# Tuning a minibinder against a Pseudonocardiaceae prenyltransferase

The target is a prenyltransferase from Pseudonocardiaceae.

Target sequence: MKATAATIAAVQWRDGGIPWEPGGHLDPWNHLEAAMGLDVAGLGSEAEAAYEWLLRNQRPDGSWAARYRDGRVDLSTMDTNFTAYVAVGTRHHFLRTGDHAWLDRMWPVVDKAVDAVLRRQQPSGAISWRDGPEVRLVAGCASIHHALTQALAIASVRGLDRPQWRVAAHRLRTALLGEPGLFAAKPHAMDWYYPVLGSVVTGADAAERLAAGWDRFVEPGLGVRCVHHEPWATGGETAELALTLATRGDRARATELLACLARLRHDDGSYWTGYQFADEEFWPDERTTWTSGAVLLATAALDGDPATCDVFGEHRV

Starting binder sequence: MDEARVEKELDKKAKEVRKLKKLDPDSEEYKKTAEKLRRHARIVLANAYDFSEELVEKAYEIYQEVK

Folding the sequences together gives this model.
């Protein structure tokens, strides 16, 4: 865990931003997943710097740009999942620290971010992927549902009620479960497991969903195929599925998936994005901080870390 | 996957494949390298939402060239 977290800290910008890799871009989602990874590995000061970055860079409408490079906006579009994910990270850091003063500083950030996301909720209950094209994504919306569960938990800690957030979460879940035609059809593992991770599909239905897609997406001994028809096992998706299973009590499968990540581990502690197993090579030539963050979170969940098990466990709205 | 990195890798591999083809289009080195390029391009095409139209078009042209 410490070597892996050190690779994240090594690329963190002086202002706290966490790019995908050295010299790479930052998106808010990678940034947050990496920040939580820093926290569970005991690099709490570096994690707080990452949350400070979000506070300082939040736009007046409550959002962040979809991509930053070299400390500047590279793609100014608003991505709803990237914006919503701040609630997940904020709840996670709060549960680890118990720091109510810090939570009070972050509350306006979370409040404005959630409101920005919900302004993009359609009459159907689905939420647009980004400003611009009219696209709705299963994984993105499931992740937004997860973020809403965490934002509601933050509001509750602060003695606040947000019934409009609860209604929005219910509408989003209803659309995801009942109207699959609203969403882009994608061959990606995240569209399969994120509805479980994000508590859209719960209980026995969650176990059934994971079982139904298992042979399609999980390659024995190698991990999760990011795209079901490609011979490409990826570290981030493998670790996130392990996190999903560990937090729901399937330790055996979570442990097996984490064991697959050994092939992807570089000697410095970072993880390759993927292994092209038909070619027996790593591809692309990249080791992202969100992949390391996902590995750290999955490991922490198996070790019984209370904050990680709570945040990424099943939540009802 | 970072778009700038993926584009750089596609360009580099495509250049390598073209050189190998001119030297010996029947070589095993050419055939293996071309097959890897096709897989890389195909994954970019599967992830079209994550990339610019320009990169997606480039991946399609590369895939068709070495198909």
């Amino acid at each position: 865990m410490k070597a892996t977290a050190a690779t994240i800290a090594a690329v963190q910008w002086r202002d706290g931003g966490i790019p995908w890799e050295p010299g790479g871009h930052l998106d808010p989602w990678n940034h947050l997943e990496a920040a939580m990874g820093l926290d569970v590995a005991g690099l709490g000061s570096e994690a707080e710097a990452a949350y400070e970055w979000l506070l300082r860079n939040q736009r007046p409408d409550g959002s962040w740009a979809a991509r930053y490079r070299d400390g500047r906006v590279d793609l100014s579009t608003m991505d709803t999942n990237f914006t919503a994910y701040v609630a997940v990270g904020t709840r996670h850091h709060f549960l680890r620290t118990g720091d109510h003063a810090w939570l009070d500083r972050m509350w306006p950030v979370v409040d404005k971010a959630v409101d920005a996301v919900l302004r993009r909720q359609q009459p159907s209950g689905a939420i647009s992927w980004r400003d611009g094209p009219e696209v709705r994504l299963v994984a993105g919306c499931a992740s937004i549902h997860h973020a809403l569960t965490q934002a509601l938990a933050i509001a509750s800690v602060r003695g606040l009620d947000r019934p409009q957030w609860r209604v929005a979460a219910h509408r989003l879940r209803t659309a995801l479960l009942g109207e699959p035609g609203l969403f882009a059809a994608k061959p990606h593992a995240m569209d399969w497991y994120y509805p479980v991770l994000g508590s859209v599909v719960t209980g026995a239905d969650a176990a059934e969903r994971l079982a139904a897609g298992w042979d399609r997406f999980v390659e024995p001994g190698l991990g999760v195929r990011c795209v079901h028809h490609e011979p490409w096992a990826t570290g981030g998706e493998t670790a996130e599925l392990a996190l999903t299973l560990a937090t729901r009590g399937d330790r055996a499968r979570a442990t097996e998936l984490l064991a697959c990540l050994a092939r992807l581990r570089h000697d410095d502690g970072s993880y390759w994005t993927g292994y092209q197993f038909a070619d027996e090579e790593f591809w692309p030539d990249e080791r992202t901080t969100w992949t390391s963050g996902a590995v750290l979170l999955a490991t922490a969940a198996l070790d019984g870390d209370p904050a990680t098990c709570d945040v990424f466990g099943e939540h009802r709205v | 996957m970072d778009e700038a990195r993926v584009e750089k890798e596609l360009d580099k591999k495509a250049k390598e494949v073209r050189k190998l083809k001119k030297l010996d289009p029947d070589s095993e080195e050419y055939k293996k390298t071309a097959e890897k390029l096709r897989r890389h391009a195909r994954i970019v095409l599967a992830n079209a939402y994550d990339f610019s139209e320009e990169l997606v078009e480039k991946a399609y042209e590369i895939y068709q060239e070495v198909k």

Every structure and binding outcome here was computed rather than measured.

## The two helices

The first variant changed the binder with E9S and Y49L, and its predicted interaction with the target was about as strong as the starting design's. On helix 1, E9 had hydrogen-bonded to target W283 and lain against P284 and the like-charged D285. Serine kept only the bond to W283. On helix 2, Y49 had touched target W129, V135, A184 and K186, while leucine reached only W129. Relief from charge repulsion may have offset the lost contacts, or those contacts may have mattered little. The starting design remained the incumbent.

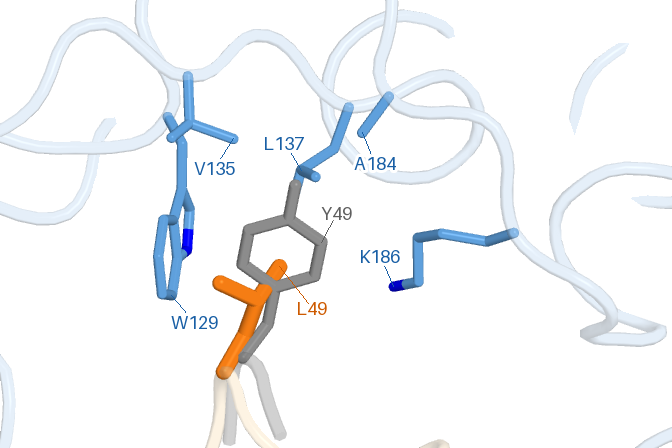
Y49L beside target W129, V135, L137, A184 and K186, with the old side chain gray, the new one orange and target residues blue. Only one of the repeated predictions is pictured each time, with dashes for its possible hydrogen bonds; the discussion ignores those that don't recur across predictions.

Relative to the incumbent, V6I with N47H seemed to favor complex formation in the model. V6, on helix 1, had made no lasting contact, but the longer isoleucine reached target P284. On helix 2, histidine preserved the hydrogen bond from N47 to target H188 and also set its ring against H188 and W232. Either added contact could have helped, and both mutations were carried forward.

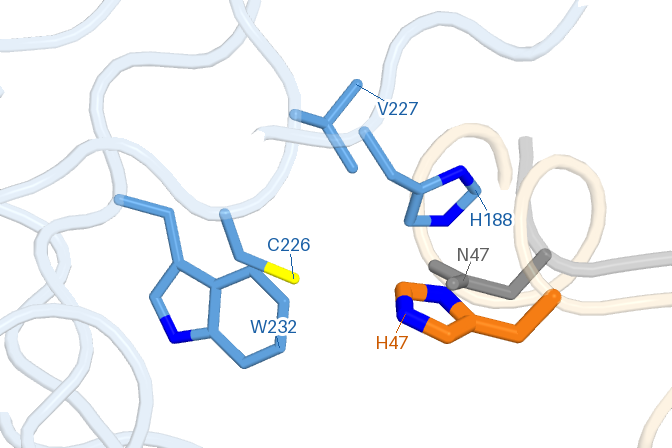
N47H with target H188, C226, V227 and W232.

## The middle of helix 2

My read on R39Y with I43W was a probable large loss in predicted affinity. R39 had rested on target P231 and formed a salt bridge with D279, while I43 had nestled against target E230, W232 and W283. The variant could not be placed reliably on the target, so its new contacts were unknown. Losing the charge pair and crowding the isoleucine's site were both plausible causes.

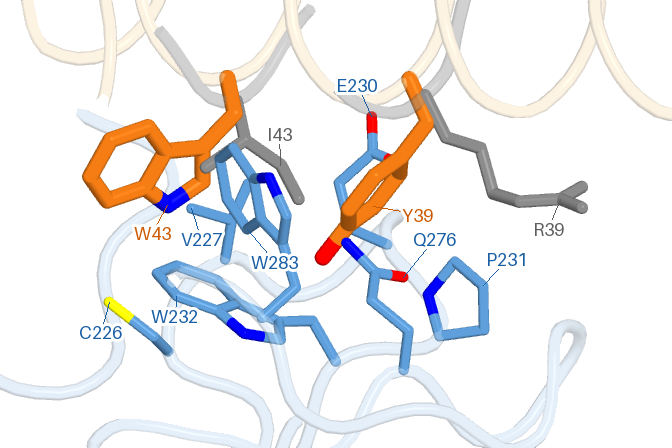
R39Y and I43W, laid onto the earlier design's pose, with target C226, V227, E230, P231, W232, Q276 and W283.

Given E9G and I43E, the model expected greatly diminished binding. Again, no trustworthy pose emerged. E9 had only grazed target W283 and D285 in the incumbent, but glycine can destabilize a helix. Glutamate at 43 would have put a negative charge between two target tryptophans and next to the acidic E230, which looked like a poor match.

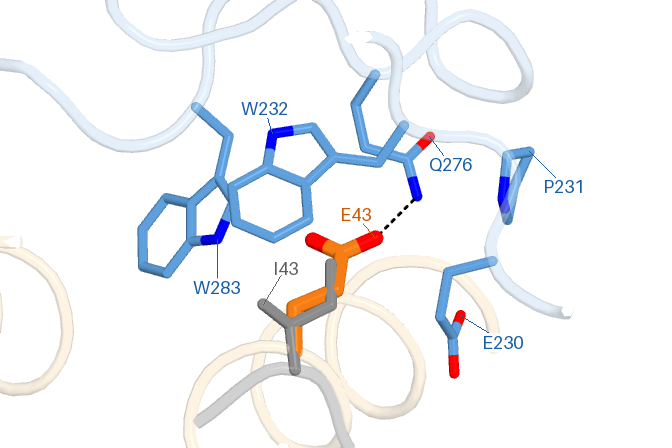
I43E with target E230, P231, W232, Q276 and W283.

The modeled complex suggested that I6L, H40Q and I43R together loosened binding sharply. The binder's position became too uncertain to assign contacts. Previously, I6 had touched target P284, and H40 had hydrogen-bonded to target E281 while leaning on W283. Arginine at 43 might have paired with target E230, but it was an unlikely substitute for a compact hydrophobe beside the tryptophans. The three effects could not be separated, and the incumbent stayed.

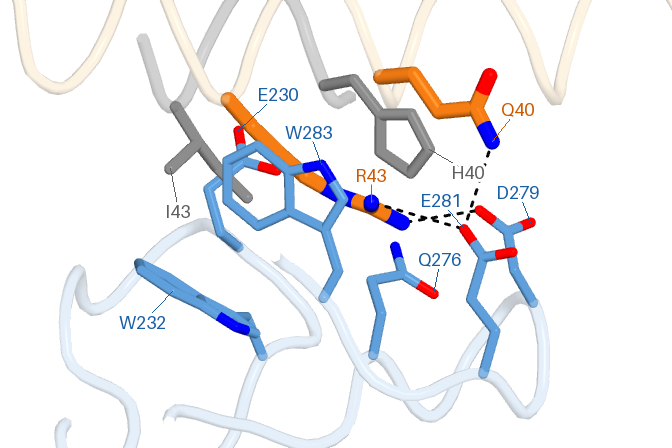
I43R and H40Q with target E230, W232, Q276, D279, E281 and W283.

## The N-terminus and the acidic rim

With D2S, K13F and K36R, predicted affinity increased greatly. D2, in the binder's N-terminal loop, had bonded to target H25, R69 and E286, but sat close to the like-charged E21. Serine gave up those interactions and settled against target W20. On helix 2, R36 kept the lysine's salt bridge to target E281 and contact with D279, and lay more closely along E281. On helix 1, K13 had brushed target W283, and F13 found no consistent partner.

Nearby, binder R5 switched a salt bridge from target D285 to E286, and binder E9 moved against W283. Removing a negative charge from this acidic neighborhood may have helped, though no single mutation could be credited. All three entered the incumbent.

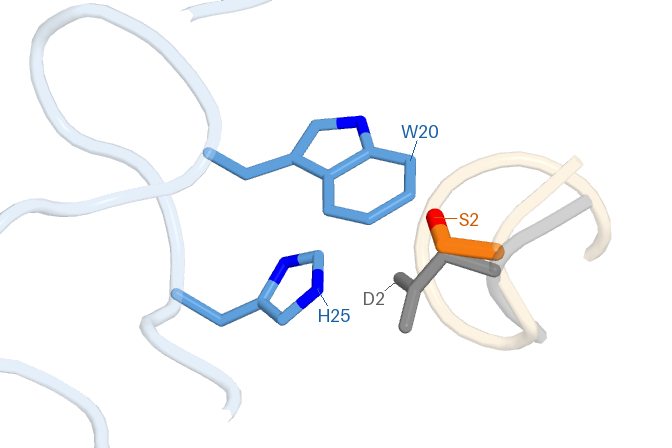
D2S with target W20 and H25, the old binder laid onto the new pose.

Once R39L was made, the predicted interaction was essentially preserved. Leucine lost the salt bridge to target D279 and the contact with A278, but stayed against P231 and Q276. Binder H40 also shifted a hydrogen bond from target E281 to Q276. The charge at 39 thus appeared dispensable when a nonpolar side chain covered part of the same surface. With no clear gain, R39 was retained.

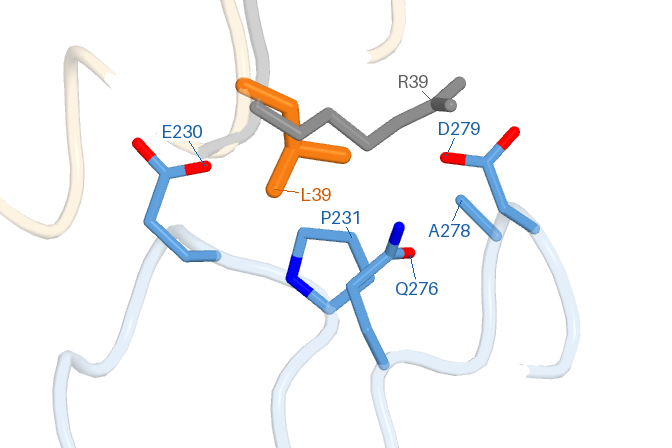
R39L with target E230, P231, Q276, A278 and D279.

Compared with the incumbent, R5A, R39N and F51V seemed to disfavor the modeled complex. R5, on helix 1, had formed salt bridges with target E21 and E286, touched P284 and hydrogen-bonded to the D285 backbone. Alanine hardly reached E286. N39 hydrogen-bonded to target D279 but lost the contacts around P231 that leucine had partly kept. In a binder loop, V51 lost the phenylalanine's contact with target W129. Each shorter side chain gave something up, so the cost may have been shared.

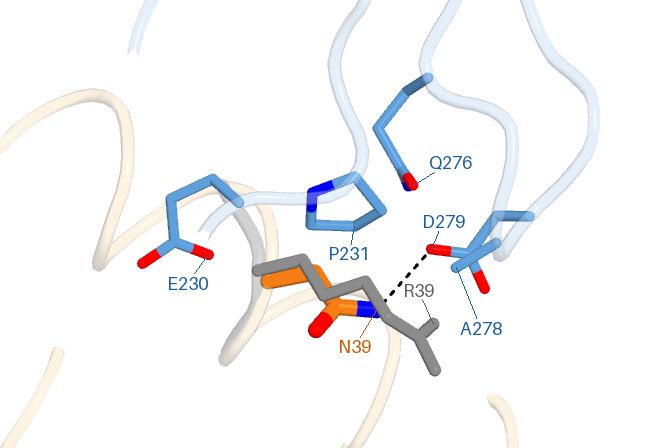
R39N with target E230, P231, Q276, A278 and D279.

## Around target W232 and W283

I read E3Y with I43S as a likely steep drop in computed affinity. E3, on helix 1, had formed a salt bridge with target R67, whereas tyrosine only skimmed R67 and H25. S43 still touched target W232 and W283 but lost E230. A small polar side chain probably covered the tryptophans poorly, although the broken salt bridge could also have contributed.

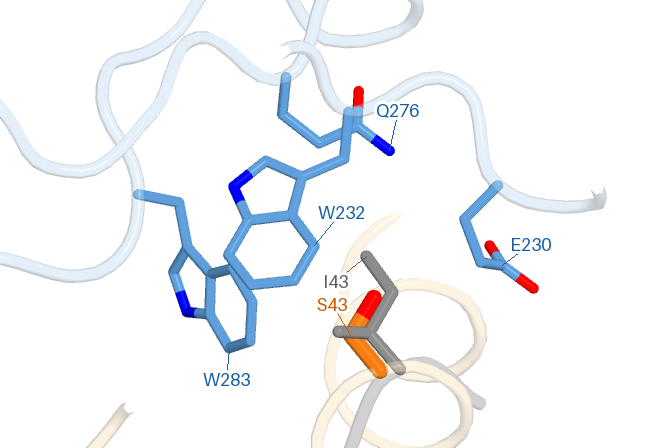
I43S with target E230, W232, Q276 and W283.

For R36N, H40Y and D50E, all on helix 2, the model expected weaker binding. N36 replaced the salt bridge to target E281 with hydrogen bonds to D279 and E281. Y40 kept the histidine's bond to E281 and its contact with target W283, while trading a hydrogen bond to W283 for one to Q276. E50 preserved the salt bridge to target K186. Losing the positive charge at 36 was a plausible cause, but the tyrosine's hydroxyl could also have been awkward to accommodate.

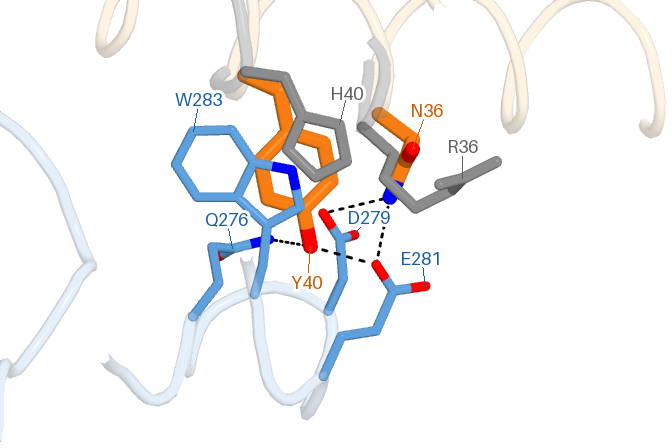
H40Y and R36N with target Q276, D279, E281 and W283.

In the modeled complex, R5M with I43F loosened binding. Methionine kept only the contact with target P284, abandoning the arginine's salt bridges and backbone bond. F43 retained the isoleucine's partners and added target C226 and V227. However, binder M1 lost target W232 and binder V44 lost W283, even as I6 and F13 gained contact with W283. The larger ring may have shifted the binder's seating, or the missing charge at 5 may have outweighed its extra reach.

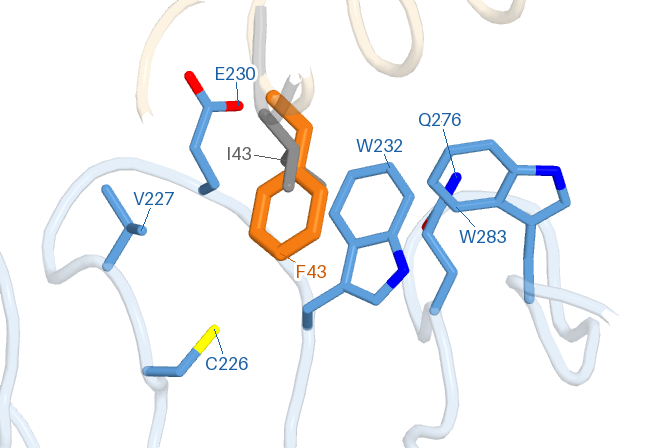
I43F with target C226, V227, E230, W232, Q276 and W283.

## The loop from target W283 to E286

The R5K variant's predicted affinity increased. Lysine kept the salt bridge to target E21 and the hydrogen bond to the D285 backbone, and lay against both residues, while giving up P284 and E286. Binder S2 now hydrogen-bonded to target E21 and E286, including through its own backbone. These gains came with lost bonds from binder H40 to target W283 and from binder D50 to target K186. The slimmer cation perhaps let the N-terminus settle in while still complementing the acidic patch. K5 joined the incumbent.

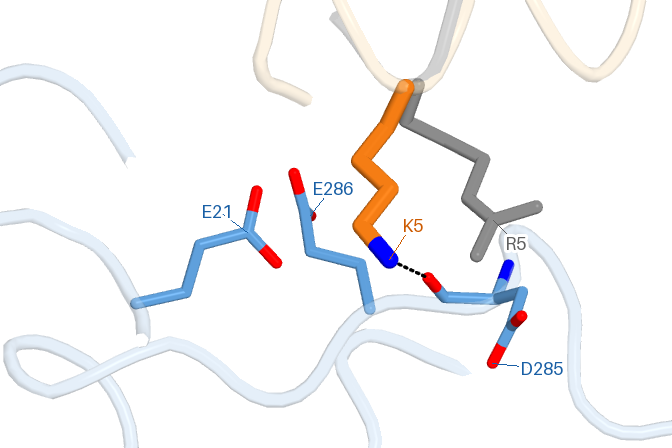
R5K with target E21, D285 and E286, the old binder laid onto the new pose.

With V44A, the predicted interaction was severely undermined. Valine, on helix 2, had pressed against target W283, which alanine scarcely reached. Binder I6 also lost W283, and S2 and K5 loosened their hold on target E21. The restored H40 and D50 bonds did not compensate. This lone mutation suggested that the valine's two methyl groups helped seat both helices around the tryptophan. V44 stayed.

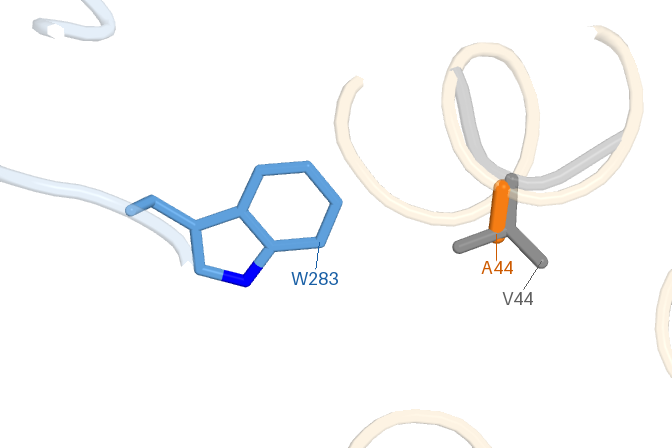
V44A with target W283.

Relative to the incumbent, H40F with Y49L seemed to favor the modeled complex. Phenylalanine kept the histidine's contacts with target Q276, E281 and W283, without the hydrogen bond to Q276. L49 stayed on target W129 and left V135. Binder S2 lost its hydrogen bond to target E21, and binder H47 lost its bond to H188, so the contacts alone did not explain the gain. A more hydrophobic ring beside W283 was the likelier contributor, given the earlier neutral variant containing Y49L, but it was never tested alone. Both mutations were kept.

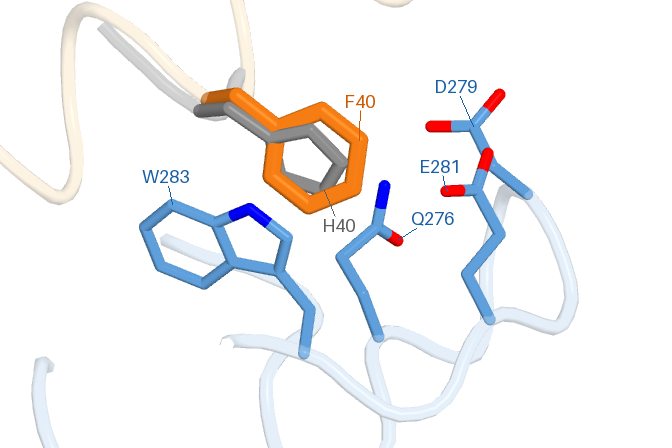
H40F with target Q276, D279, E281 and W283.

## What the target wants

That last variant was the best overall, with a confidently modeled interface and far stronger predicted binding than the start. It carried D2S, R5K, V6I, K13F, K36R, H40F, N47H and Y49L.

Final binder sequence: MSEAKIEKELDKFAKEVRKLKKLDPDSEEYKKTAERLRRFARIVLAHALDFSEELVEKAYEIYQEVK

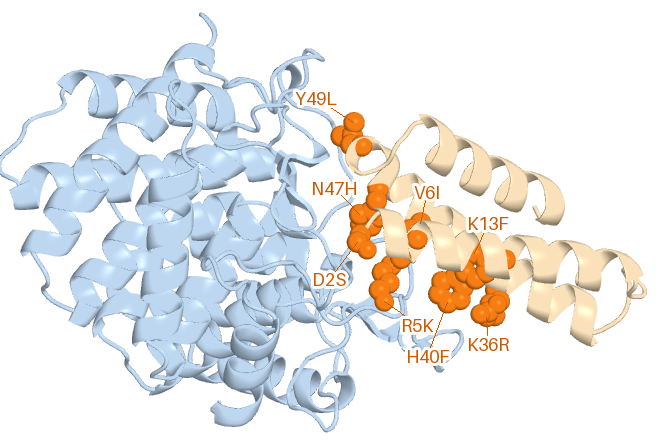
The whole final complex, with the target pale blue, the binder pale orange and side chains that differ from the start as orange spheres.

The predictions favor a snug, mostly hydrophobic cover over target W283 and W232. Binder M1, I6, F13, F40, I43 and V44 surrounded W283, while M1, I43 and H47 met W232. Keep valine at 44, where shrinking to alanine was costly. Keep isoleucine at 43 too: every variant with a charged, small polar or aromatic replacement fared worse, though each also carried other mutations.

Around that center, the predictions favor positive charges facing the target's acidic residues. Binder K5 paired with target E21, R36 with E281, and R42 with E230. Position 39 accepted arginine or leucine against target P231, and leucine sufficed at 49 beside target W129. A small neutral residue appeared to suit position 2. Above all, the predictions argue against thinning or overcrowding the tryptophan contacts and against removing the positive charges at 5 and 36.